The target was glucosamine 6-phosphate N-acetyltransferase from Rhodosorus marinus, possibly a single domain of it. Its site combined charged helices, a hydrophobic patch on neighbouring strands, and loops bearing acidic side chains.

Target sequence: MEAFKVRYMESEDYDRGLFEVLQQLTTSPKVERQVFEKLLEEVKSDGYYHWMVVEVDGLVVGCGSLVVERKLIHSCGLVGHVEDVVVDESVRGKGAGKALIKKLSEKAKEVGCYKAILDCQDDRVPFYEKCDYNRRGAQMALYF

The starting antibody Fv, numbered sequentially along each chain: VH: EVQLQESGPSLVKPSQTLSLTCSVTGDPEFVVAISWIRKFPGNKLEYMGYIFLPRFINYHPSLKSRISITRDTSKNQYYLQLNSVTTEDTATYYCASGIFDVWGAGTTVTVSS VL: DIVLTQSPATLSVTPGDSVSLSCRASQSVSTSLHWYQQKSHESPRLLIKYASKSMSGIPSRFSGSGSGTDFTLSINSVETEDFGMYFCQQYSVSFSTFGGGTKLEIK

The two are predicted to dock like this:
Amino acid sequence: MEAFKVRYMESEDYDRGLFEVLQQLTTSPKVERQVFEKLLEEVKSDGYYHWMVVEVDGLVVGCGSLVVERKLIHSCGLVGHVEDVVVDESVRGKGAGKALIKKLSEKAKEVGCYKAILDCQDDRVPFYEKCDYNRRGAQMALYF
Amino acid sequence: EVQLQESGPSLVKPSQTLSLTCSVTGDPEFVVAISWIRKFPGNKLEYMGYIFLPRFINYHPSLKSRISITRDTSKNQYYLQLNSVTTEDTATYYCASGIFDVWGAGTTVTVSS
Amino acid sequence: DIVLTQSPATLSVTPGDSVSLSCRASQSVSTSLHWYQQKSHESPRLLIKYASKSMSGIPSRFSGSGSGTDFTLSINSVETEDFGMYFCQQYSVSFSTFGGGTKLEIK
């Protein structure tokens, strides 16, 4: 039995460490509970955002997002974007990160995406290669 | 399955430091958070503080100036230190994991001259 | 800080009676409220998590309801083993508070 499971985000995750874990990605001030719950409900009804968490002992220790993009190219195809992936370092190396990426990638295929893509730092490439992703180019960013 | 057990002195003199240990056995890899709770003689429960993942520690405001919660993951142990105790710190002390679904058996500490 | 007010402070009943224990929060906690039983010389036992979700192994006579500020623990047909203290808890991994408790005792 694995110590962790990967599941959809729930409104109770507000109290289970979600925002504490998100601070590891960037500055993530904890929003008001009602704001989070409303946004989560909208995301669930929308169908284009799939927010998932890694849970250990009822607490959130990681999370990730799949965003589904509509395109005109590829016969009006869909592309999955894997975003905002974080797994706490104390639980890394136990397969939780791979399981999270696998679950998001499987969801992308299930909803009809012809591919799933993401960006990562160079030192993360070996991890995503173990998740069946292949290096495809460079990320470009413009900050305002 | 996770098991928790508190240990430490049963008697502490006023103004001394109370030090307790919470030992995790069974499946320690299932524990990412430990909280300390105490129960006063009048059946009142007080949340004292927690440690969640290596970097998230917080304490009840009334205890913040004299409490410390730490961990040693190599020993699967968590520690509570409460400085400058008074007779009002007499209580049964518990550690609990996760969403408080697993509790230790508790250890009763009396603060008396 | 969130204050939890439990009522009544003491509830005296005969085995077989059905009872309701109240917990009121000073501000909304959504469904992040847990219920515990504590018998003499035992550690607290989590009965109901997130207002209404029964823990595994808890007798079906225990149930929880409520959201926001008003919460209820119901015990249908109290048994002799149910006597003891009952606490509500506003839960967050970052901090928590407990109610003052309700003592369930034999009449």

All structures were modelled, and every effect on binding came from a calculation rather than an experiment. Each variant was compared with its parent, the best design up to that point.

The first variant combined light-chain S32N and Y50R, and predicted binding was greatly reduced. The asparagine kept the serine's hydrogen bond to target D15. The tyrosine, however, had packed against target E12 and R16 and hydrogen-bonded to R16, whereas the arginine merely put a positive charge beside R16. Lost packing and repulsion were plausible causes, although the mutations were not tested separately.

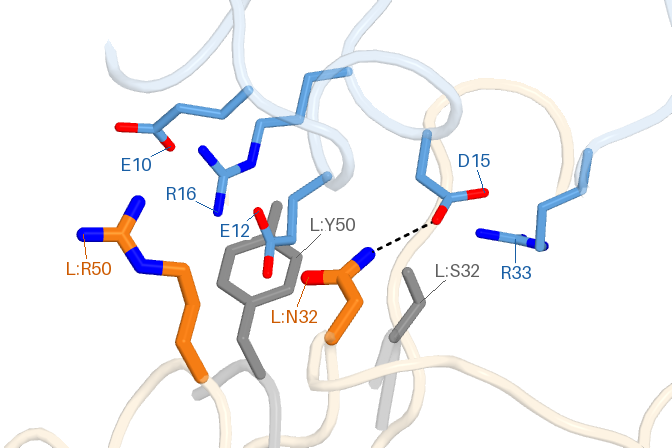
Light-chain Y50R and S32N near target E12, D15, R16 and R33, with old side chains in gray, new ones in orange and target residues in blue. Only one of the repeated predictions is pictured each time, with dashes for its possible hydrogen bonds; a bond that most other predictions lack is treated as absent in the text.

Heavy-chain L53P and R55V, both in CDR-H2, ranked far lower. In the parent, the leucine rested against target D88, while the arginine hydrogen-bonded to target Q24 and formed salt bridges with D88 and E89. The variant could not be placed reliably on the target. Valine offered no charge to that acidic loop, and proline may have distorted the backbone.

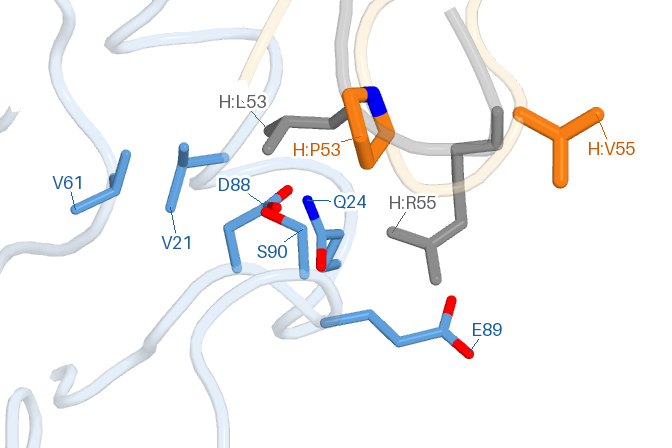
Heavy-chain L53P and R55V near target Q24, D88 and E89.

With heavy-chain E29P in CDR-H1, predicted affinity decreased. The glutamate had only grazed target A3, V56 and K94, and the proline made no consistent contact. Contacts shifted across both chains, with heavy-chain F30 leaving target A3, for example. Proline restricts the backbone, so the cost may have come from an altered loop shape.

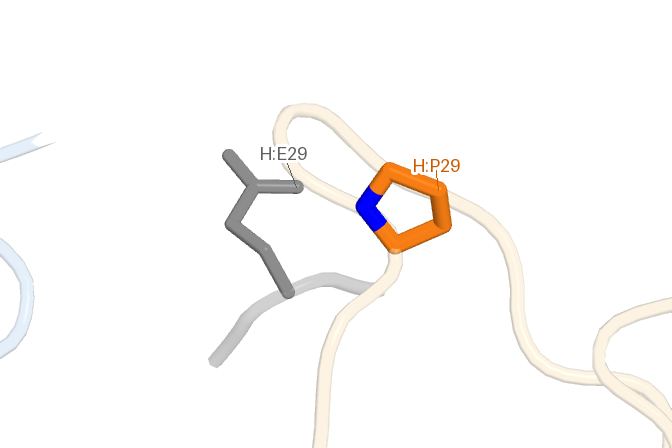
Heavy-chain E29P, with the old binder laid onto the new pose and no target residue near enough to draw.

Heavy-chain D101N with light-chain Y91K underperformed in silico. The amide removed a negative charge near target D57, which should have eased repulsion. However, the lysine hardly reached target D15, against which the tyrosine had packed, and light-chain V93 shifted from target L59 to E20. The lost packing may have outweighed any electrostatic relief.

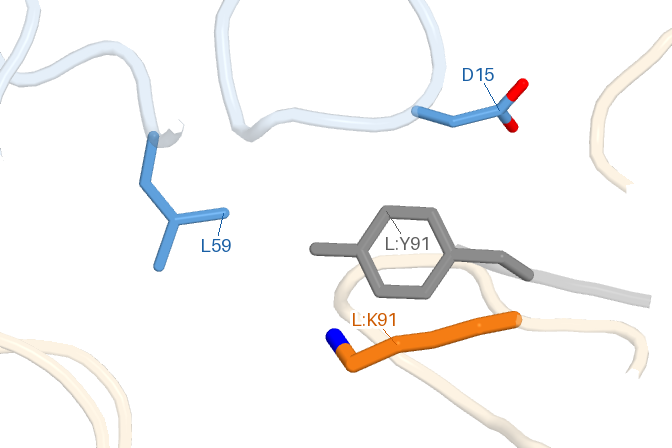
Light-chain Y91K near target D15 and L59.

Heavy-chain F30T left predicted binding essentially unchanged. Threonine packed against target A3 as phenylalanine had, suggesting that this contact did not need a large ring. The backbone hydrogen bond from heavy-chain G98 to target D57 disappeared without evident cost.

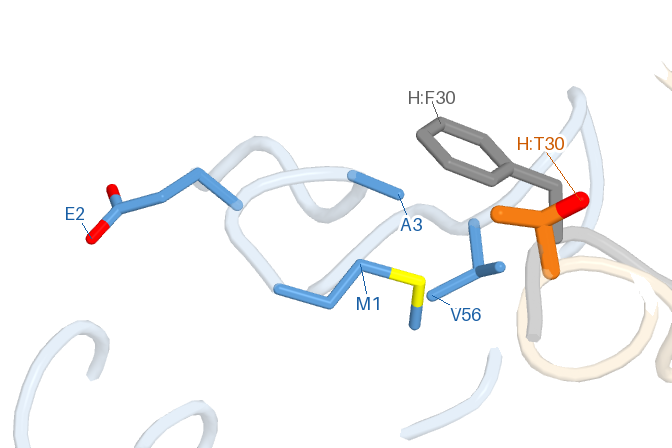
Heavy-chain F30T near target A3 and V56.

Predicted affinity fell sharply for heavy-chain I99E with light-chain Y50L. The isoleucine had lain against target G58, and the tyrosine against target E12 and R16, but the variant gave no dependable pose. Glutamate may have been repelled by nearby target D57, and leucine could not reproduce the tyrosine's hydrogen bond.

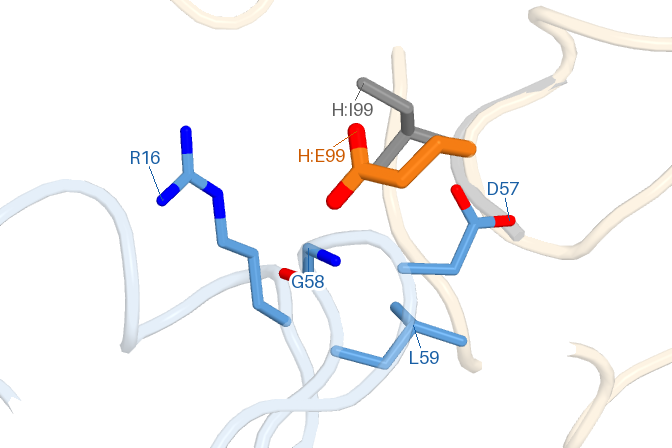
Heavy-chain I99E near target D57, G58 and L59.

Heavy-chain F30R and S97K together improved predicted binding, and both were carried forward. The arginine retained the packing against target A3. In CDR-H3, the serine had barely reached target D57, whereas the longer, positive lysine formed a salt bridge with it. That charge pair was the likelier source of the gain, though neither mutation was isolated.

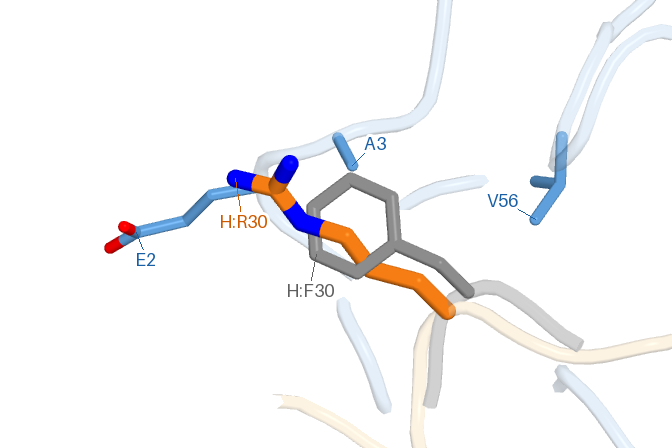
Heavy-chain F30R near target E2, A3 and V56.

A variant bearing heavy-chain V32E and light-chain V29R ranked lower than this new parent. The heavy-chain valine had packed against target V56, D57, L59 and V61, with a backbone hydrogen bond to D57, but glutamate retained only V56. A carboxylate was probably ill suited to this largely hydrophobic patch. The light-chain arginine, replacing a valine that scarcely met the target, gained a salt bridge to target D15 but also approached positively charged R33.

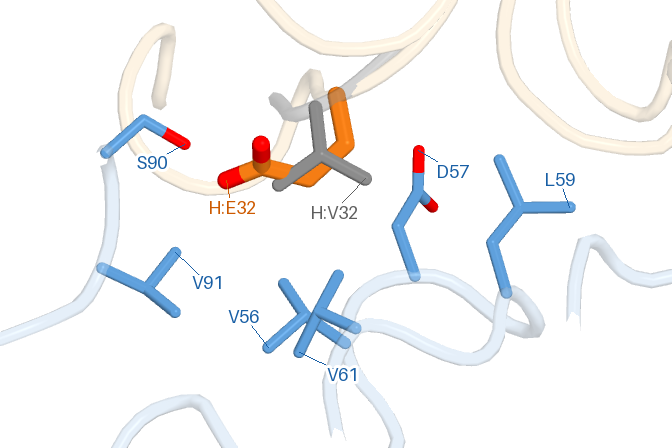
Heavy-chain V32E near target V56, D57, L59 and V61.

Light-chain Y91F and V93I, in CDR-L3, outperformed the parent in silico and were both kept. The tyrosine had packed against target L59 in this parent, while phenylalanine lay against target D15. Isoleucine preserved the valine's backbone-to-backbone hydrogen bond with D15 and its packing on L59, but lost contact with target R16. A better nonpolar fit was possible, but the contacts did not clearly explain the gain.

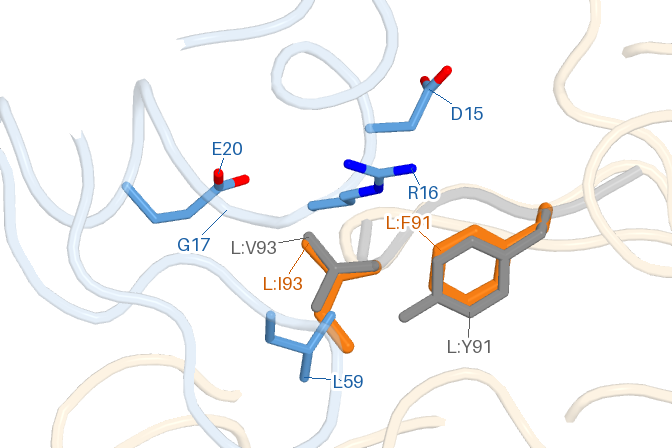
Light-chain Y91F and V93I near target D15, R16 and L59.

Light-chain I93R reduced predicted binding. The arginine packed against target D15 and E20 and formed a salt bridge with E20, but gave up the backbone hydrogen bond to D15 and the contact with target L59. Neighbouring light-chain S92 also left D15. The new charge pair apparently did not repay those losses.

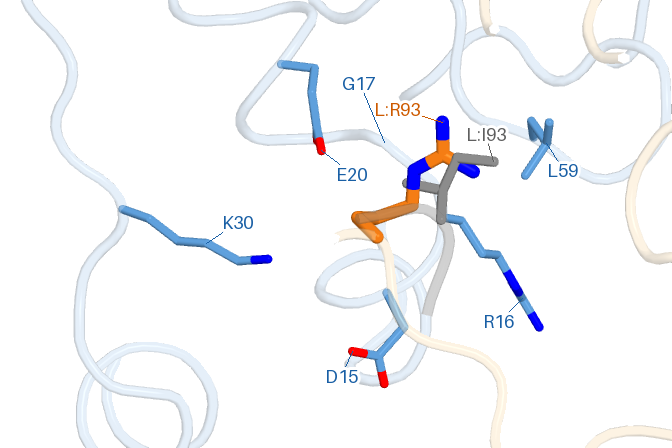
Light-chain I93R near target D15, E20 and L59.

For heavy-chain G98N with light-chain I93Y, predicted affinity stayed about the same, and the parent was retained. Where glycine had offered a backbone hydrogen bond to target D57, asparagine bonded to the backbone of target V56 and D57 and packed against D57 and L59. Heavy-chain R30 also gained a salt bridge to D57. The tyrosine only brushed target D15, losing the isoleucine's hydrogen bond and packing, so gains and losses may have cancelled.

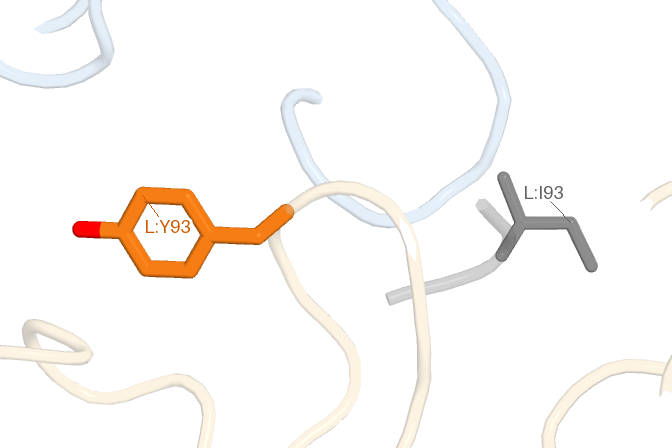
Light-chain I93Y, with the old binder laid onto the new pose and no target residue near enough to draw.

The pairing of heavy-chain K97N and light-chain Y50N ranked lower. The heavy-chain asparagine lost the lysine's salt bridge to target D57. The light-chain asparagine still hydrogen-bonded to target R16, but lacked the ring's packing against E12 and R16. Either loss could have accounted for the decline.

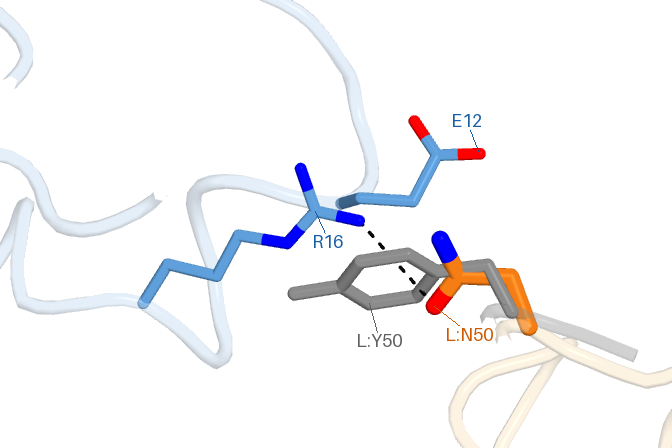
Light-chain Y50N near target E12 and R16.

Heavy-chain F52I with light-chain S30F underperformed by a wide margin in silico. The heavy-chain phenylalanine had spanned target G17, E20 and L59, while isoleucine reached only L59. The new light-chain phenylalanine packed against target R33 as serine had. The visible loss was thus on the heavy chain, although the added light-chain bulk may also have mattered.

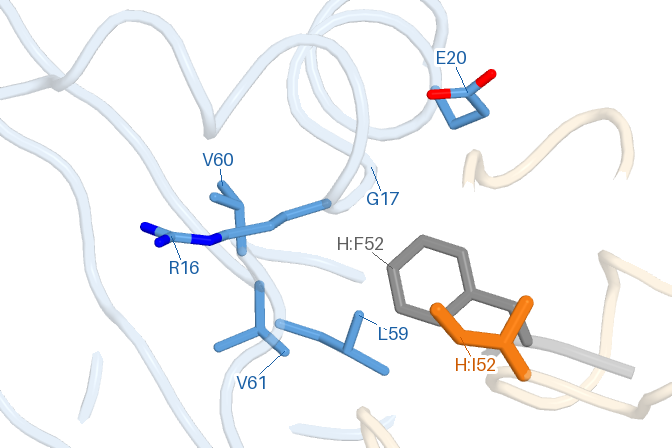
Heavy-chain F52I near target G17, E20 and L59.

Predicted affinity increased with heavy-chain Y50G, which joined the parent. Neither the tyrosine nor the glycine at this CDR-H2 position made a persistent target contact, so the contacts offered no explanation. Removing the ring may have let neighbouring loops settle more favorably.

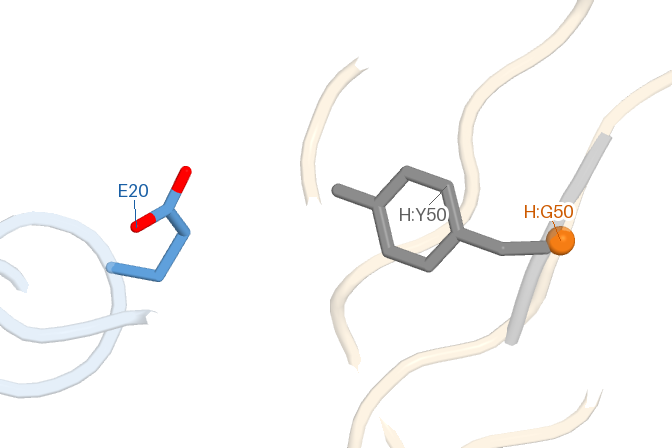
Heavy-chain Y50G near target E20.

Heavy-chain L53Q with light-chain F91Y ranked far lower. The leucine had packed against target V61 and D88, whereas the polar glutamine only skimmed D88 and S90. The restored tyrosine lay against target D15 just as phenylalanine had. Lost hydrophobic packing seemed the likelier cause, though the returning hydroxyl could have contributed.

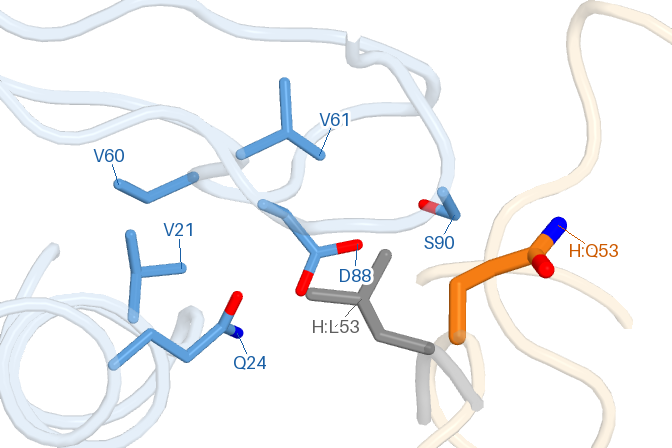
Heavy-chain L53Q near target V61, D88 and S90.

The best design overall carried heavy-chain F30R, Y50G and S97K with light-chain Y91F and V93I. It ranked far higher than the start, and its interface was modelled with confidence.

Final sequence: VH: EVQLQESGPSLVKPSQTLSLTCSVTGDPERVVAISWIRKFPGNKLEYMGGIFLPRFINYHPSLKSRISITRDTSKNQYYLQLNSVTTEDTATYYCAKGIFDVWGAGTTVTVSS VL: DIVLTQSPATLSVTPGDSVSLSCRASQSVSTSLHWYQQKSHESPRLLIKYASKSMSGIPSRFSGSGSGTDFTLSINSVETEDFGMYFCQQFSISFSTFGGGTKLEIK

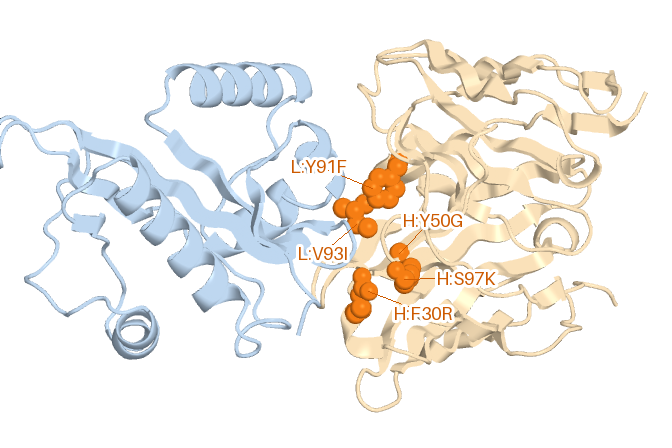
The final complex, with the target in pale blue, the binder in pale orange and side chains that differ from the start as orange spheres.

Although paired mutations left many individual contributions uncertain, the predictions favored nonpolar cover of the target's V56, L59 and V61 patch, supplied by heavy-chain V32, F52 and L53 and light-chain I93, with heavy-chain I99 against target G58. They favored positive side chains facing the acidic loops, namely heavy-chain K97 at target D57 and heavy-chain R55 at target E89. Light-chain Y50 provided both a ring and a hydrogen bond at target R16, while target D15 was met by light-chain S32, F91 and the I93 backbone. Heavy-chain position 30 tolerated varied side chains, and glycine was preferred to tyrosine at heavy-chain position 50. The changes to avoid, by these predictions, were proline at the tested loop positions, smaller replacements for the contacting aromatic rings, added like charges near target R16 or D57, and polar or charged side chains that gave up hydrophobic packing, even in exchange for a salt bridge.